Researcher: The target is dihydroneopterin aldolase from Streptomyces coelicolor: MDRVALRGLKARGHHGVFPKEREDGQTFLVDIVLGLDTRPAAADDDLAKTVHYGIVAEEVVAVVEGEPVNLVETLAERIAQVCLKHEGVEEVEVCVHKPDAPITVPFDDVTVTIIRSRV

The starting nanobody is: QVQLQESGGGLVQPGGSLRLSCAASGFDIGIGPTSWVRQAPGEGREWVSSITSLPSRTFYAKSVKGRFTIARDNVKNTLYLLMDSLKSDDTAVYYCAKRDNRGGDFDRSWGQGTQVTVSS

Predicted structure:
Amino acid sequence: MDRVALRGLKARGHHGVFPKEREDGQTFLVDIVLGLDTRPAAADDDLAKTVHYGIVAEEVVAVVEGEPVNLVETLAERIAQVCLKHEGVEEVEVCVHKPDAPITVPFDDVTVTIIRSRV
Amino acid sequence: QVQLQESGGGLVQPGGSLRLSCAASGFDIGIGPTSWVRQAPGEGREWVSSITSLPSRTFYAKSVKGRFTIARDNVKNTLYLLMDSLKSDDTAVYYCAKRDNRGGDFDRSWGQGTQVTVSS
């Protein structure tokens, strides 16, 4: 299965269980890998037969900036469902980064990665 | 450089309707996502609705879904929020917001806001 990836989508969101996360927000990063067959689009050089990764990027950012949720797992699930609504996308891998998570020990990043398929 | 001006707020009874407008200048409102956000007295800002570039997709907070409609007129460079079935909990200053990500900046530009008051 061919893959189209979007890496390092950055947006500010208010996801989390702590009041300060809800009030102040924080930066999230999102990596997306879309599974599809790219051969039909490549054969005809036809944008209508592939996924518009620029449009997916805007929609993913809109989800991150939108309705606050408690869990990064929930955010990742909603992002996956937005991606899977695109015709031709059969599989999506979503990685959500929460590098500013309110953890009291030194760390580089917190991530949640999910894989979802149509059907 | 980005300028946004909201209008169309006012006093309305519960169950009433309003249409808010956000006139944009200094950028094309049809490129990139644009949002409505509201702030009630003494509270933080609450995301209400967003719309993306063409082919557009719309997103709504659970508190307003089914009652509010976001729309955009690219010719007039204007964003709208059509509000139906208004409730007292909808009382707030409403802002439009645009991500300014030329050069990778994630800051959002905001208008001055328009007051919506729902009371009997």
């Amino acid at each position: 299965m061919d893959r189209v990836a979007l890496r390092g989508l950055k947006a500010r969101g208010h996801h989390g269980v702590f009041p300060k996360e809800r009030e102040d927000g924080q930066t999230f990063l999102v990596d997306i890998v879309l599974g599809l067959d790219t051969r039909p689009a490549a054969a005809d050089d036809d944008l209508a037969k592939t996924v518009h990764y620029g449009i997916v990027a805007e929609e993913v950012v809109a989800v991150v900036e939108g309705e606050p949720v408690n869990l990064v797992e929930t955010l990742a699930e909603r992002i996956a469902q937005v991606c899977l609504k695109h015709e031709g996308v059969e599989e999506v891998e979503v990685c959500v980064h929460k590098p500013d998570a309110p953890i009291t020990v030194p760390f580089d990043d917190v991530t949640v990665t999910i894989i979802r398929s149509r059907v | 450089q980005v300028q946004l001006q909201e209008s169309g707020g006012g006093l309305v009874q519960p169950g009433g309707s309003l249409r808010l407008s956000c006139a944009a200048s200094g950028f094309d409102i049809g490129i990139g996502p644009t949002s409505w956000v509201r702030q009630a007295p003494g509270e933080g800002r609450e995301w209400v609705s967003s719309i993306t570039s063409l082919p557009s997709r719309t997103f709504y907070a659970k508190s307003v879904k089914g009652r509010f409609t976001i729309a955009r007129d690219n010719v007039k460079n204007t964003l709208y929020l059509l509000m139906d079935s208004l409730k007292s909990d909808d009382t707030a200053v409403y802002y439009c917001a645009k991500r300014d990500n030329r050069g990778g900046d994630f800051d959002r530009s905001w208008g001055q806001g328009t007051q919506v008051t729902v009371s009997s």

Modeller: All structures and shifts in binding here are computed predictions, unconfirmed by experiment.

Researcher: The first step is R57I in CDR2, numbering sequentially along the chain. The arginine forms a salt bridge with target E59 and lies against target K85.

Modeller: The modelled interaction gets stronger, and this becomes the incumbent. I57 still touches E59, though binder P55 loses contact with target I55. Removing a positive charge beside K85 probably outweighs losing the salt bridge.

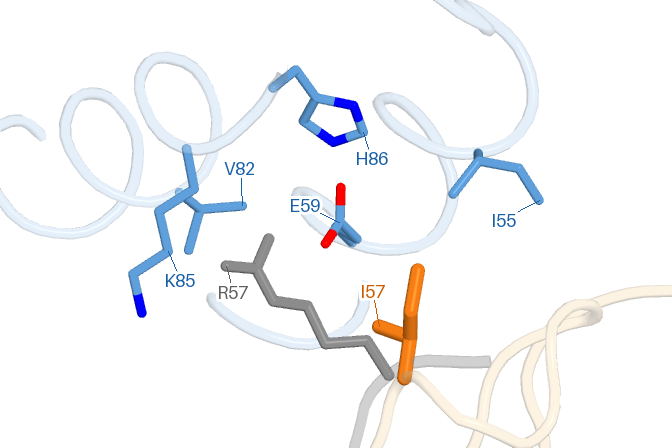
R57I near target E59 and K85, with the old side chain gray, the new one orange and target residues blue. The close-ups each come from a single predicted structure, whose polar contacts are dashed; the discussion ignores those that don't recur across predictions.

Researcher: What about P33I in CDR1 with L54I in CDR2? The proline rests on target E58, the leucine on target I55.

Modeller: A predicted gain, and both are kept. I33 reaches target V61 as well as E58, while I54 stays on I55. Extra nonpolar contact with the helix may explain it, but neither change is tested alone.

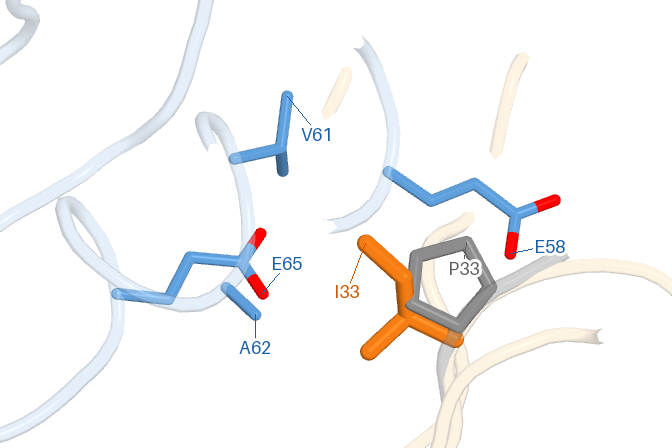
P33I beside target E58, V61, A62 and E65.

Researcher: And G32P next door, where the glycine only grazes target E58?

Modeller: It scores far below the incumbent and is dropped. P32 has no lasting target contact, although binder K62 now approaches the similarly charged target R78. Proline may force CDR1 out of a shape that glycine allows.

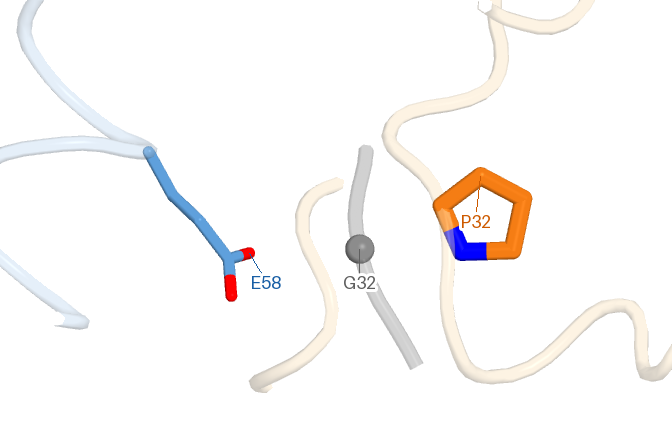
G32P shown with target E58.

Researcher: In CDR3, F106 lies against target A11 and R12. What does F106W do?

Modeller: It is predicted to be harmless but no help, so phenylalanine stays. W106 touches target K10 instead, while binder R99 gains contact with A11 and binder R108 with target E65. The exchanges seem to cancel out.

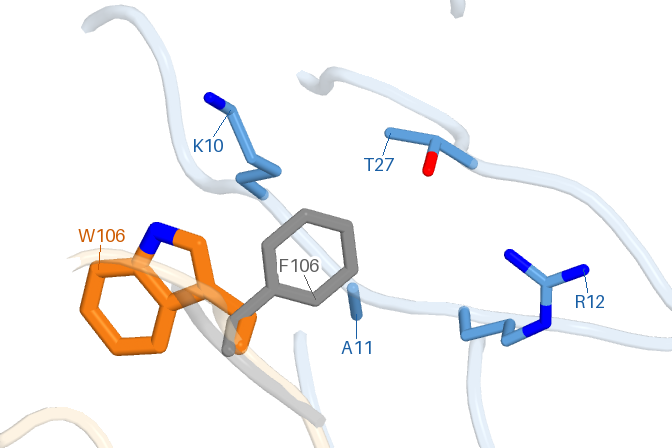
F106W with target K10, A11, R12 and T27.

Researcher: How does I57S fare? The isoleucine sits against target E59.

Modeller: It is expected to enhance affinity and is carried forward. S57 keeps that contact and adds a hydrogen bond to E59. A small hydroxyl plausibly suits the carboxylate without bringing back arginine's charge near target K85.

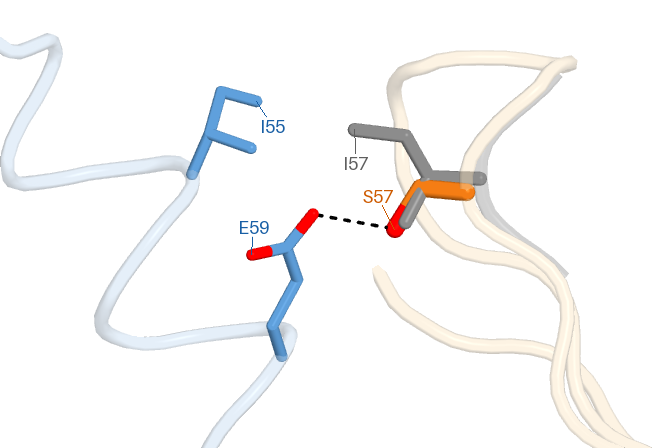
I57S with target I55 and E59.

Researcher: In the incumbent, I33 touches target E58, V61 and A62. What happens with I33Q?

Modeller: A large predicted loss, so I33 remains. Glutamine hydrogen-bonds to target E65 and the backbone of A62, but leaves E58 and V61. Those bonds apparently cannot replace a nonpolar fit against the helix.

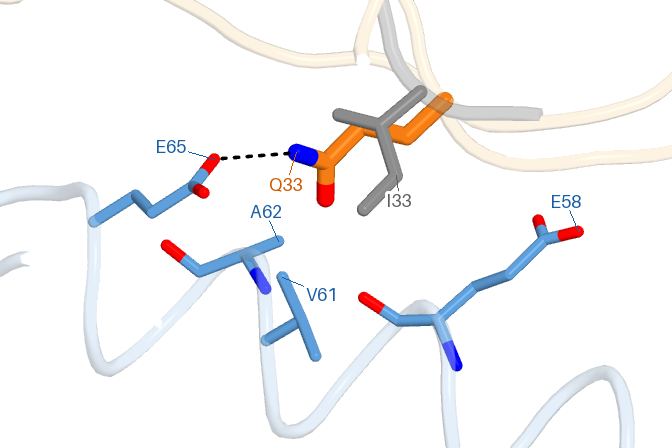
I33Q among target E58, V61, A62 and E65.

Researcher: Take S53D with D105N. S53 hydrogen-bonds to target E58 through both backbone and side chain, and D105 forms a salt bridge with target K10.

Modeller: The modelled interaction gets much weaker, and the pair is discarded. The binder can no longer be placed reliably, so its new contacts are unknown. Aspartate could repel E58, and asparagine lacks the charge to pair with K10; either or both may be responsible.

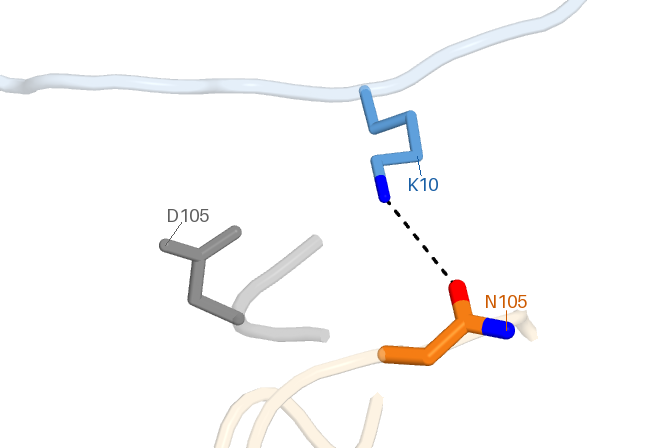
D105N and target K10, with the old binder superimposed on the new pose.

Researcher: What about I33V, shortening the side chain that meets target E58, V61 and A62?

Modeller: That is expected to reduce affinity and is not kept. V33 retains only E58. Valine is nonpolar too, so reach seems to matter here along with chemistry.

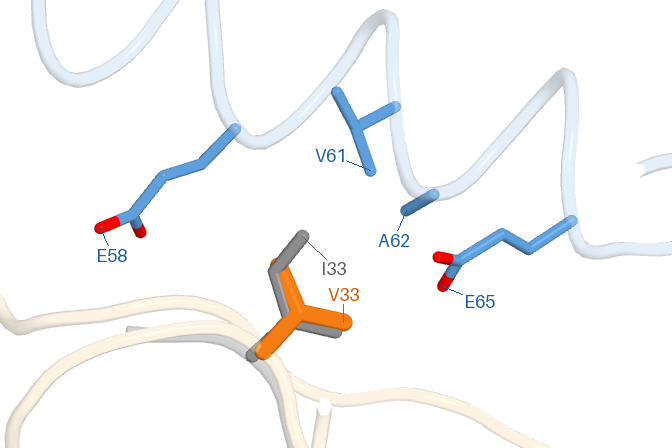
I33V alongside target E58, V61, A62 and E65.

Researcher: The next step combines I54L, R99L and F106V. I54 touches target I55, and F106 target R12. R99 hydrogen-bonds to the target backbone at K10, leans on V61 and forms a salt bridge with E65.

Modeller: The prediction is about level with the incumbent, which stands. L54 slips off I55, and L99 simply rests against E65. However, V106 spans target K10, A11 and R12, and the backbone of binder G104 bonds to K10, which may compensate.

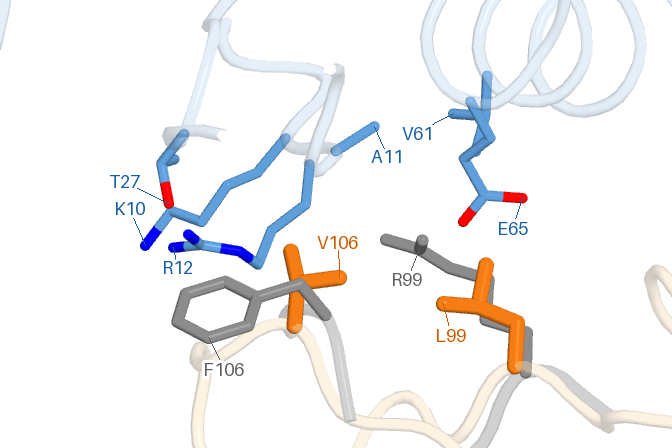
F106V and R99L with target K10, A11, R12, V61 and E65.

Researcher: And R99D alone, at the arginine that links target K10, V61 and E65?

Modeller: It is predicted to be harmful, so arginine stays. D99 loses those interactions and puts a negative charge near E65. Binder F106 also leaves target R12, though binder N101 picks up the K10 backbone. Repulsion is a likely cause, consistent with neutral leucine being tolerated in the previous combination.

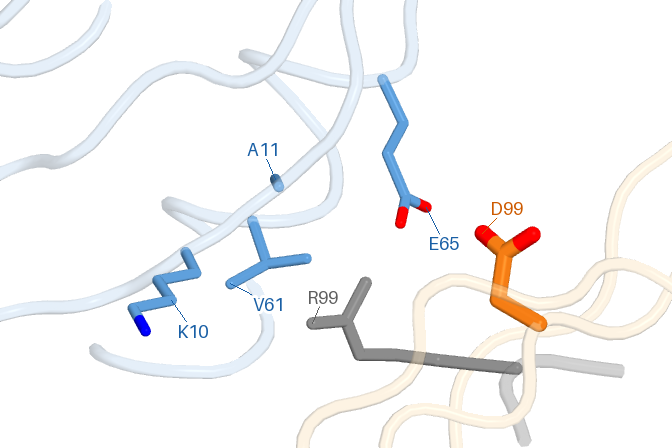
R99D with target K10, A11, V61 and E65.

Researcher: How about I33K with I54V? I33 covers target E58, V61 and A62, and I54 meets target I55.

Modeller: Predicted binding scores far below the incumbent's, and neither change survives. No trustworthy arrangement of the complex emerges. A charged lysine at a nonpolar contact is a reasonable suspect, given the glutamine result, but I54V may contribute.

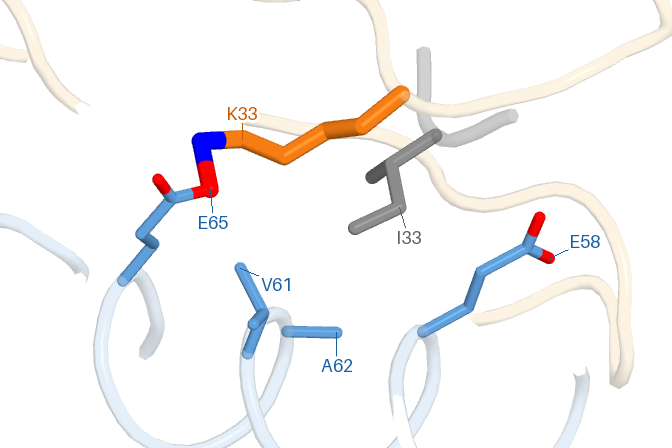
I33K shown with target E58, V61, A62 and E65.

Researcher: R108 in CDR3 just brushes target E65. What comes of R108H?

Modeller: A slight predicted gain, making a new incumbent. Histidine also only skims E65, while the backbone of binder G104 gains a hydrogen bond to target K10. The loop may settle a little differently; the contacts at 108 itself offer no explanation.

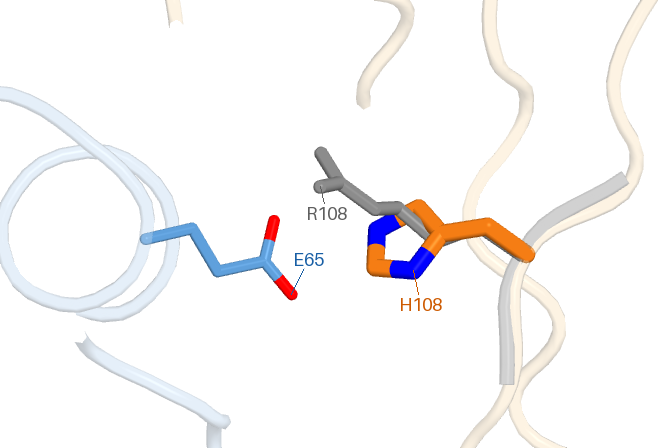
R108H near target E65.

Researcher: What does F106V do by itself? The ring now lies across target K10, A11 and R12.

Modeller: Predicted affinity is essentially unchanged, and F106 is retained. V106 makes no persistent contact. The backbone of binder G104 switches from K10 to the R12 backbone, and binder D105 forms a salt bridge with R12 and a hydrogen bond to target T27. These polar links may make up for the ring.

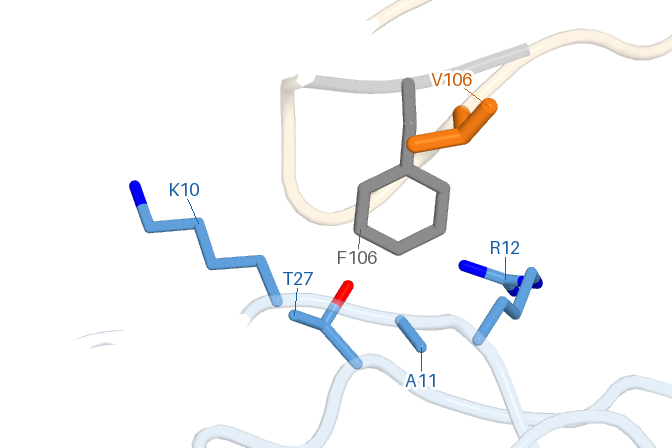
F106V with target K10, A11, R12 and T27.

Researcher: And G30S, D100N and G104R together? G30 and D100 have no stable contact with the target, while the G104 backbone bonds to target K10.

Modeller: The modelled interaction gets slightly stronger, and all three are kept. S30 and N100 remain unengaged, and R104 hardly reaches K10. The contacts do not account for the gain, and no single change can be credited.

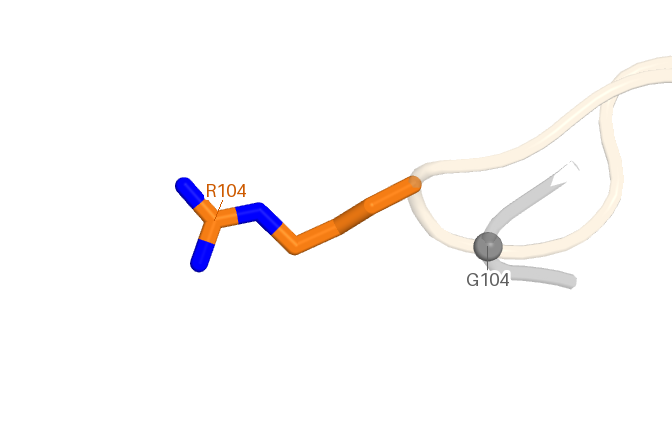
G104R, with no target residue close enough to draw.

Researcher: Which design is best overall?

Modeller: The one carrying G30S, P33I, L54I, R57S, D100N, G104R and R108H. It scores far above the start in predicted binding, with a confidently modelled interface: QVQLQESGGGLVQPGGSLRLSCAASGFDISIGITSWVRQAPGEGREWVSSITSIPSSTFYAKSVKGRFTIARDNVKNTLYLLMDSLKSDDTAVYYCAKRNNRGRDFDHSWGQGTQVTVSS

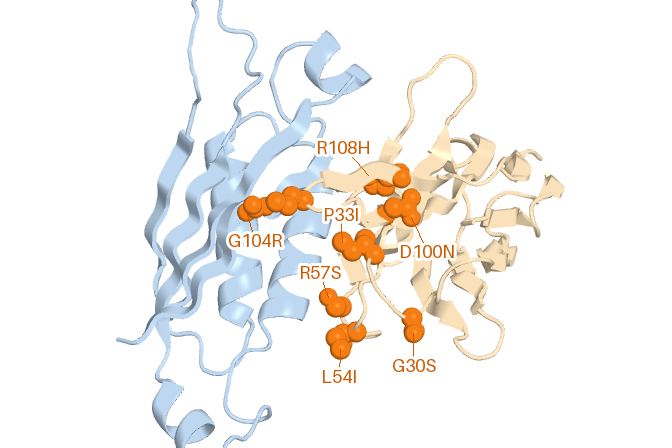
The whole final complex, with the target pale blue, the binder pale orange and side chains that differ from the start as orange spheres.

Researcher: What does this target want from a binder?

Modeller: The predictions favor covering the nonpolar parts of its helix while hydrogen-bonding to the glutamates. That means isoleucine at binder position 33, long enough to reach target V61, with binder I54 on target I55 and binder F59 on target E59, A62 and V63. Small hydroxyls at binder 53 and 57 suit target E58 and E59, and binder T52 lies against both. In the framework, W47 and the K62 backbone meet the target loop at G66 and E67.

In CDR3, R99 and H108 engage target E65 in the final model, and F106 covers the target strand from K10 to R12, although tryptophan and valine are tolerated there.

The predictions disfavor proline at binder 32, a shorter or polar side chain at 33, an acid at 99 and arginine at 57 beside target K85. They also argue against pairing an acid at binder 53 with the loss of the one at 105.